# Reshaping a nanobody against a GntR family regulator

The target was a GntR family transcriptional regulator from Bacillales, possibly just one domain of the full protein. The site combined its N-terminal residues, a loop and short strand, and the neighboring helices, mixing nonpolar side chains with acidic ones.

Target sequence: MFIQIEPLSNVPIYEQVTRQIIEGIARGDMGPGDTLPSVRSLAADLGVNMHTVNKSYHELEAKGIITIRAKSGAIIRSTEERALTPEQLQQIEKNLKPVVAEGMVLGATVDQIEHMMKKVFADLQLPAEGV

Starting nanobody sequence: QVQLVESVGGLVQPGDSLRLSCAASGPTANKYPVAWFRQVPGKEREFVSHINSRGRAEYADSVEGRFTISRDSAKRTVYLQMNTLAPEDTAAYYCAAGKKPILVPFLEHKYDSWGQGTLVTVSS

Predicted complex (target, then binder):
Amino acid sequence: MFIQIEPLSNVPIYEQVTRQIIEGIARGDMGPGDTLPSVRSLAADLGVNMHTVNKSYHELEAKGIITIRAKSGAIIRSTEERALTPEQLQQIEKNLKPVVAEGMVLGATVDQIEHMMKKVFADLQLPAEGV
Amino acid sequence: QVQLVESVGGLVQPGDSLRLSCAASGPTANKYPVAWFRQVPGKEREFVSHINSRGRAEYADSVEGRFTISRDSAKRTVYLQMNTLAPEDTAAYYCAAGKKPILVPFLEHKYDSWGQGTLVTVSS
Repeated sequence: MFIQIEPLSNVPIYEQVTRQIIEGIARGDMGPGDTLPSVRSLAADLGVNMHTVNKSYHELEAKGIITIRAKSGAIIRSTEERALTPEQLQQIEKNLKPVVAEGMVLGATVDQIEHMMKKVFADLQLPAEGV
Repeated sequence: QVQLVESVGGLVQPGDSLRLSCAASGPTANKYPVAWFRQVPGKEREFVSHINSRGRAEYADSVEGRFTISRDSAKRTVYLQMNTLAPEDTAAYYCAAGKKPILVPFLEHKYDSWGQGTLVTVSS
């Protein structure tokens, strides 16, 4: 997993960090039981304020993706610990709706949106079998 | 501590391929993140590629699409397959390993162990 910060982006830096960690976990770049660096270490490596990385880690913990460990960074939670709830699924659908609606207003067909979803899954998929 | 030994490099022609290996010894050596760096004499060392403990690869823009990093956990070895070599790829190549997850792979100080380097020459 490689985190790159775009300081001139419209996306807040903490959100860039959060998104890249989530996408990296989804791709299998890191997984259950792996550790993230301490807030201080990652902030130094990225050249950003510690509060920025701390905000990202707290967001990830609130989503149930990581467990923050005092002074020791964070651990990625196992799938058994992250069982998808109906409330989490509903929240994901709620977040997805505005993106789909924008596509529809711009003239995307249902077939185009479904195709984009397949491409997103392919981009996020890893070989299921590893060493 | 982890010890790293690069394969012998070589002299090749433009367009040729070459495969470097980085053999690691020591406890849990096959679980460490590994990177390749290179240095043209008189210049700063530069990032080439990184592979994490789960086998996920990152590449510098200058080598992406031409170079492939891989690992064989059973042999405790990381490989750098270099295709379509050009004179600009002439450098001393170093493998490096860290003991902790590395999320900014080009930062040399994140790597705790370094090989001695191996020279790759692409004739001009």

Every structure and binding effect described here was predicted by computation, not measured. Residues are numbered sequentially along each chain, not by an antibody scheme.

In the starting model, the nanobody's CDR2 loop lay mainly along target residues Asp29 to Asp34, while CDR3 reached the N-terminus and the helix carrying Asp45. Each candidate was built from, and compared with, the best design so far, called the parent sequence.

## Candidate 1: F106Y

Binder Phe106, in CDR3, rested against target Phe2 and was changed to tyrosine. The candidate was about level with the parent sequence by the score and was not kept. Tyr106 met the same target ring, suggesting that the added hydroxyl made little difference.

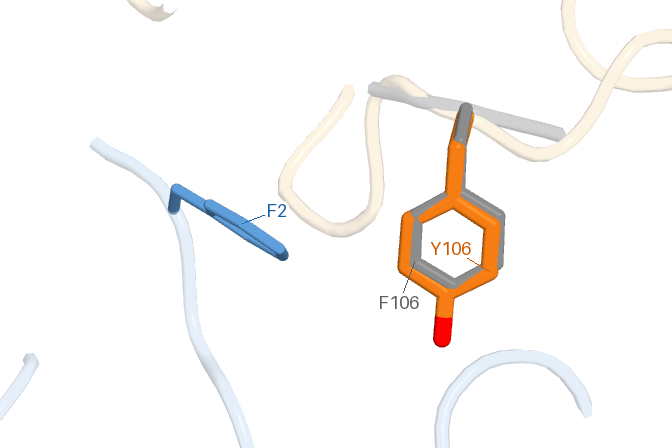
F106Y beside target Phe2, with the old side chain gray, the new one orange and the target blue. The close-ups each come from a single predicted structure, whose polar contacts are dashed; the description keeps to bonds found in a majority of the models.

## Candidate 2: R54H

In CDR2, histidine replaced Arg54, which had lain against target Met30 and Gly31, hydrogen-bonded to the Pro32 backbone and formed a salt bridge with Asp34. The modelled interaction got weaker, so arginine stayed. His54 touched target Gly28 and Asp29 and hydrogen-bonded to Asp34. Being shorter and mostly uncharged, it probably could not make up for the lost salt bridge and backbone bond.

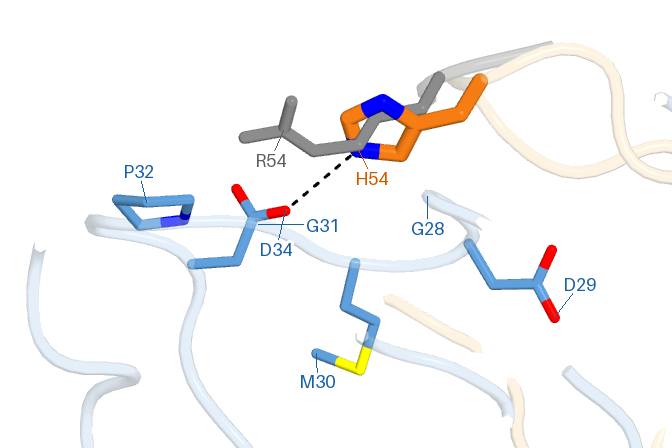
R54H with target Gly28 through Pro32 and Asp34.

## Candidate 3: L103S

Leu103 of CDR3 nestled among target Met1, Ile3, Pro37 and Leu42, and its backbone hydrogen-bonded to that of Ile3. Changing it to serine was computed to be highly unfavorable, and the change was dropped. No reliable binding arrangement emerged. A small polar side chain presumably left this hydrophobic patch unfilled, even though serine has the same backbone groups to offer.

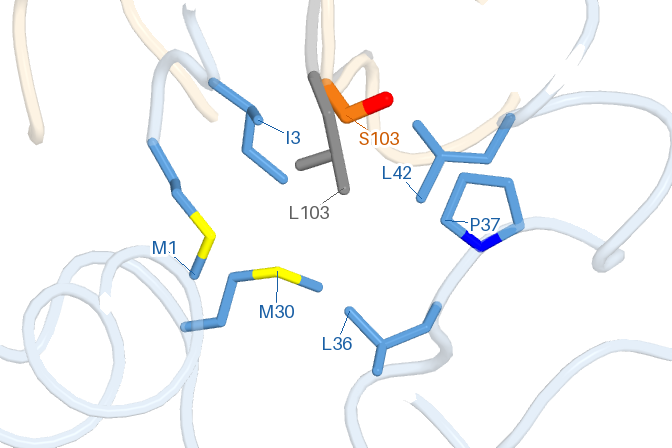
L103S laid onto the parent's pose, among target Met1, Ile3, Pro37 and Leu42.

## Candidate 4: P101A+F106Y

Two CDR3 residues changed together: Pro101, which had leaned on target Met30, became alanine, and Phe106, against target Phe2, became tyrosine. This candidate was superior by the score and became the parent sequence.

Ala101 only grazed target Met30, Thr35 and Pro37, Tyr106 stayed on Phe2, and binder Arg56 gained a contact with target Ala128. Since F106Y alone had been neutral, the gain likely came from P101A, by itself or in combination with the tyrosine. Removing proline's backbone constraint may have let the loop settle, but the contacts gave no clear explanation.

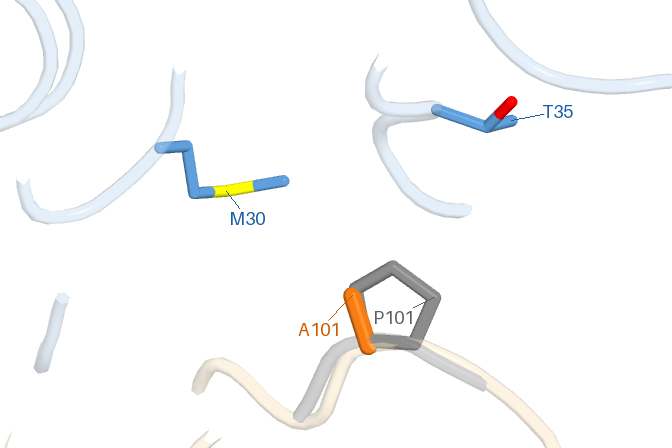
P101A near target Met30 and Thr35.

## Candidate 5: A101V

Binder Ala101, in only glancing contact with target Met30, Thr35 and Pro37, was changed to valine. The result was inferior by the score, and alanine was retained.

Val101 pressed against target Met30 and Asp34. Elsewhere, binder Leu103 reached Met30 and binder His109 hydrogen-bonded to target Asp45, while binder Arg56 lost its contact with target Ala128. Added contacts thus did not guarantee improvement, perhaps because the branched side chain nudged the loop out of its preferred position.

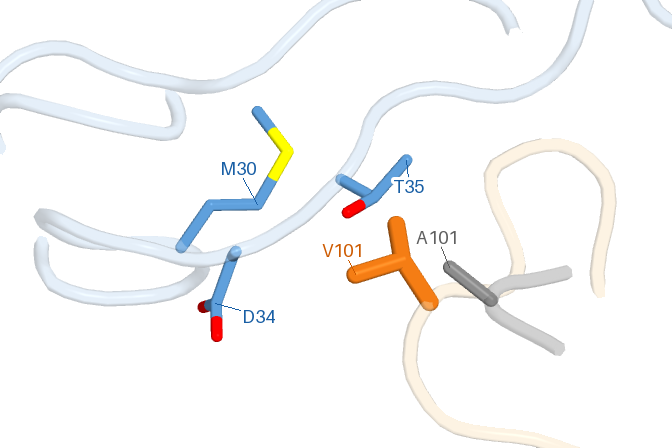
A101V with target Met30, Asp34 and Thr35.

## Candidate 6: R54N+A57Y

Asparagine replaced binder Arg54, the salt-bridge partner of target Asp34, and tyrosine replaced Ala57, a CDR2 residue with no consistent target contact. Together they made the modelled interaction much weaker, and neither was kept. The nanobody could not be placed with confidence. Losing arginine's reach and charge was a plausible cause, although the added bulk at position 57 could also have contributed.

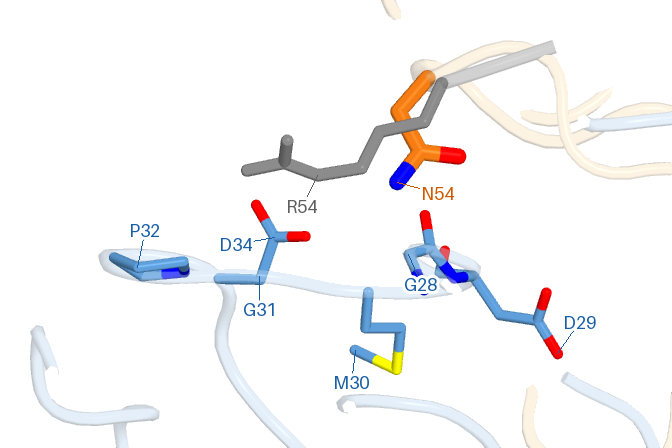
R54N laid onto the parent's pose, with target Gly28 through Pro32 and Asp34.

## Candidate 7: R56D

Arg56 of CDR2 formed a salt bridge with target Asp29, hydrogen-bonded to the Arg27 backbone and touched Ala128. With aspartate in its place, the candidate was far inferior by the score and was set aside. Its position on the target was uncertain. Reversing the charge probably turned attraction to Asp29 into repulsion.

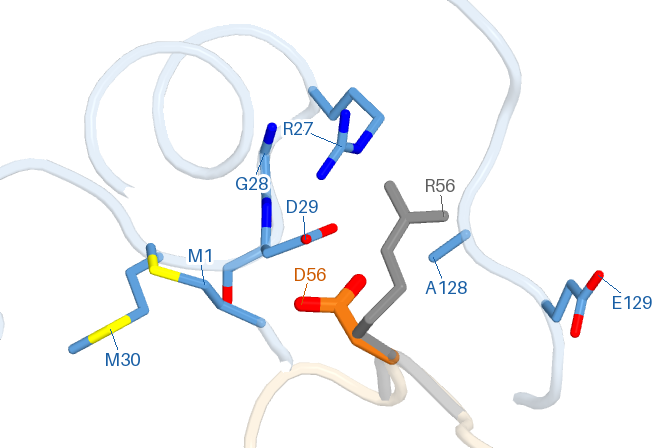
R56D laid onto the parent's pose, near target Arg27, Asp29 and Ala128.

## Candidate 8: K110H

Histidine was substituted for CDR3 Lys110, which had hydrogen-bonded to target Ser41 and lain against Asp45 in a salt bridge. The change was computed to be strongly unfavorable, so lysine remained. There was no dependable model of the new contacts, but histidine likely lacked the length and steady positive charge to engage this helix as lysine had.

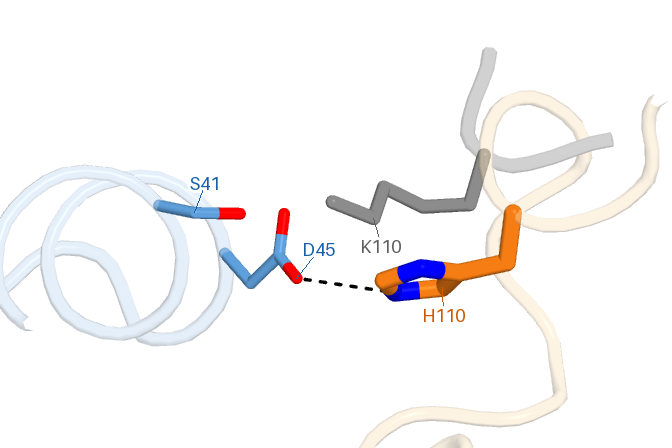
K110H beside target Ser41 and Asp45.

## Candidate 9: R54L+R56E

Binder Arg54 and Arg56, paired with target Asp34 and Asp29 respectively, became leucine and glutamate. The modelled interaction weakened sharply, and the parent sequence stood. No convincing complex was obtained. The changes removed positive charge and added negative charge opposite an acidic stretch, a likely mismatch, though their separate shares could not be assigned.

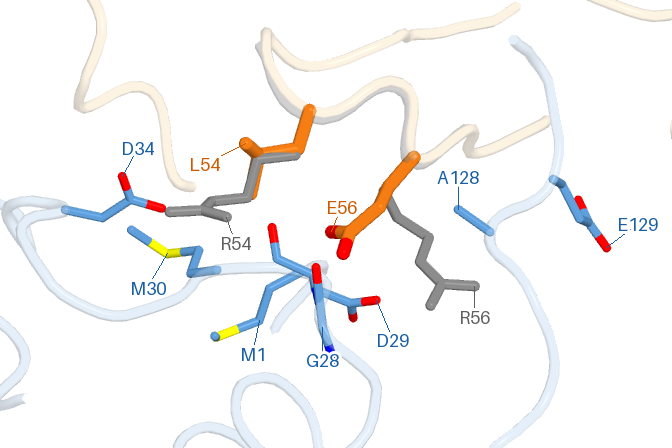
R54L+R56E laid onto the parent's pose, near target Asp29, Met30 and Asp34.

## Candidate 10: R54K

Lysine took the place of binder Arg54, which had spanned target Met30, Gly31, the Pro32 backbone and Asp34. By the score this candidate was greatly inferior, and it was discarded. Lys54 merely brushed target Gly28, Asp29 and Pro127. Positive charge alone appeared insufficient: arginine's flat guanidinium group can donate hydrogen bonds across a wider span, which probably let it hold the backbone and Asp34 together.

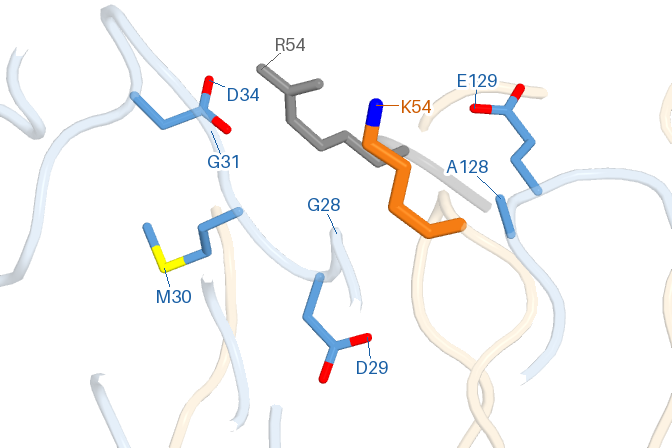
R54K with target Gly28 through Gly31 and Asp34.

## Candidate 11: G55Y+L107H

Gly55 of CDR2, which skimmed target Ala128 and Glu129, became tyrosine, while Leu107 of CDR3, resting on target Asp45, became histidine. The pair was computed to be very unfavorable and was not carried forward. The binding geometry was unresolved. Tyrosine may have crowded or strained CDR2, or histidine may have fitted poorly against the helix, but neither change was tested alone.

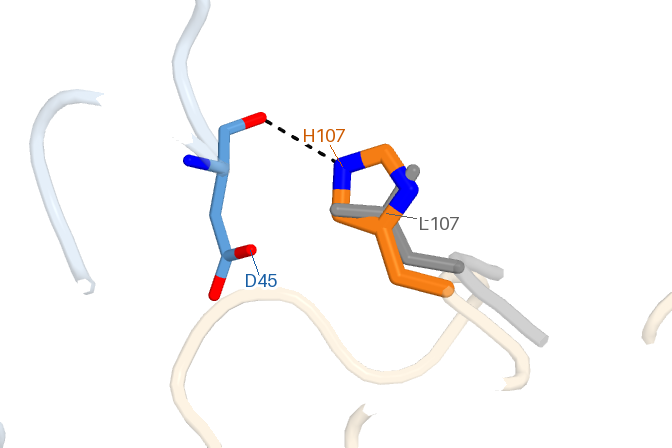
L107H beside target Asp45.

## Candidate 12: H109Y

His109 of CDR3 had only marginal contact with target Asp45. When it was changed to tyrosine, the modelled interaction got stronger, and this candidate became the parent sequence. Tyr109 hydrogen-bonded to Asp45. Its longer side chain probably brought a donor within easier reach of the carboxylate already engaged by binder Lys110.

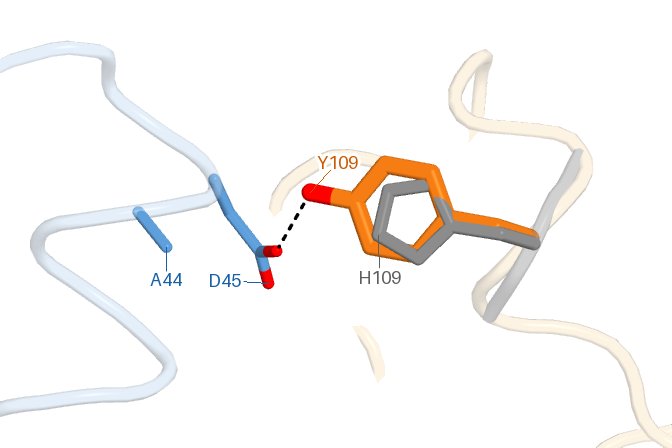
H109Y with target Ala44 and Asp45.

## Candidate 13: E58Y

Glu58 of CDR2 touched target Phe2 and sat near the similarly charged Asp29. Replacing it with tyrosine was computed to be favorable, and the change joined the parent sequence.

Tyr58 lay against target Met1 and Phe2 and hydrogen-bonded to their backbones and to Asp29. The benefit may have combined relief of charge repulsion with new packing and hydrogen bonding, effects that this single change could not separate.

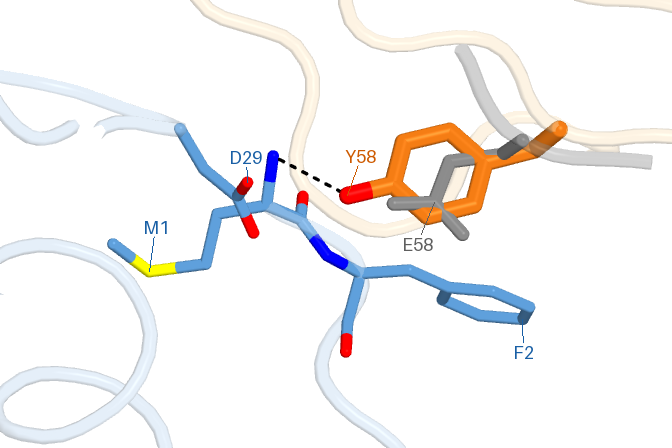
E58Y with target Met1, Phe2 and Asp29.

## Candidate 14: Y109G

Binder Tyr109, by now both resting on target Asp45 and hydrogen-bonding to it, was changed to glycine. The candidate proved far inferior by the score, so tyrosine stayed. Gly109 made no lasting contact with the target. Loss of the ring and hydroxyl was the likely cause, possibly compounded by a more flexible loop.

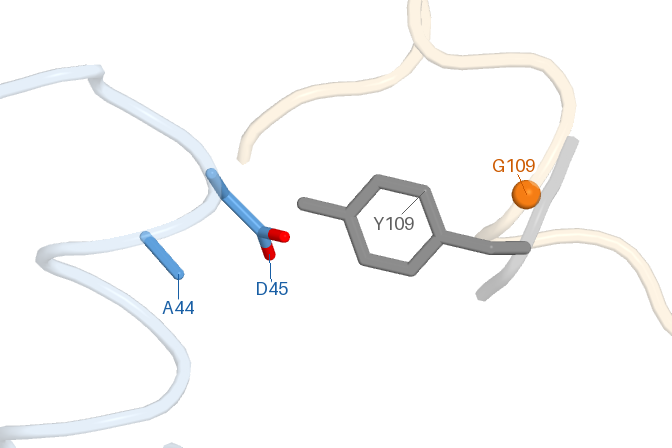
Y109G with target Ala44 and Asp45.

## Candidate 15: I102F

Phenylalanine replaced Ile102 of CDR3, which had scarcely reached target Met1. The modelled interaction became much weaker, and the change was rejected. No trustworthy placement was found, and the slight original contact did not explain so large an effect. Isoleucine may have supported the loop shape next to binder Leu103 in a way the larger ring could not.

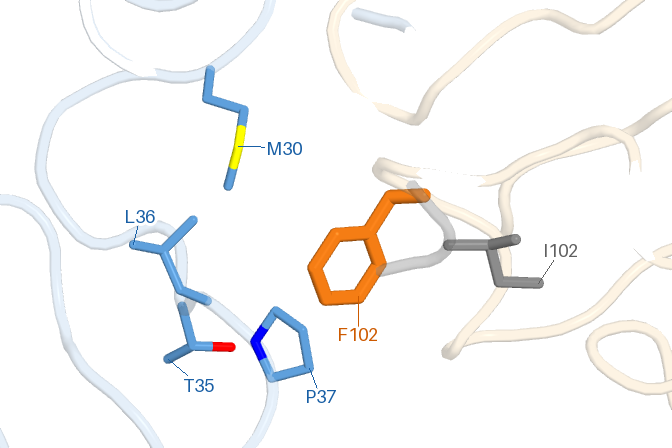
I102F near target Met30, Thr35, Leu36 and Pro37.

## The resulting design

The best design overall was candidate 13, carrying E58Y+P101A+F106Y+H109Y. It was far superior to the starting nanobody by the score, and its interface was predicted with confidence.

Final sequence: QVQLVESVGGLVQPGDSLRLSCAASGPTANKYPVAWFRQVPGKEREFVSHINSRGRAYYADSVEGRFTISRDSAKRTVYLQMNTLAPEDTAAYYCAAGKKAILVPYLEYKYDSWGQGTLVTVSS

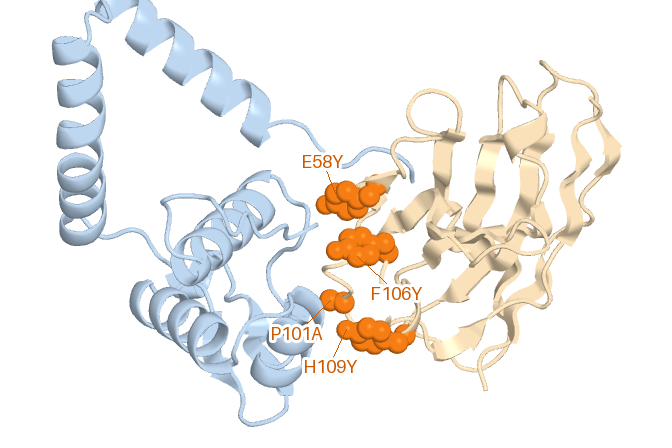
The whole final complex, with the target pale blue, the binder pale orange and side chains that differ from the start as orange spheres.

## What this target wants from a binder

Opposite target Asp29 and Asp34, the predictions favored arginines at binder positions 56 and 54 respectively, and tyrosine over glutamate at 58. For the hydrophobic patch of target Met1, Ile3, Pro37 and Leu42, they favored leucine at binder position 103, while either phenylalanine or tyrosine at 106 served against target Phe2. At target Asp45 they favored a tyrosine donor at binder position 109 and a long, positive lysine at 110. Alanine was the best residue tried at binder position 101.

Binder Asn52, Val104, Pro105 and Leu107 also lined the modelled interface, but none was changed alone, so their preferences remained open.

The predictions argued against acidic side chains near target Asp29, replacing binder Arg54 even with lysine, exchanging Lys110 for histidine, cutting back Leu103 or Tyr109, and enlarging Ala101 or Ile102.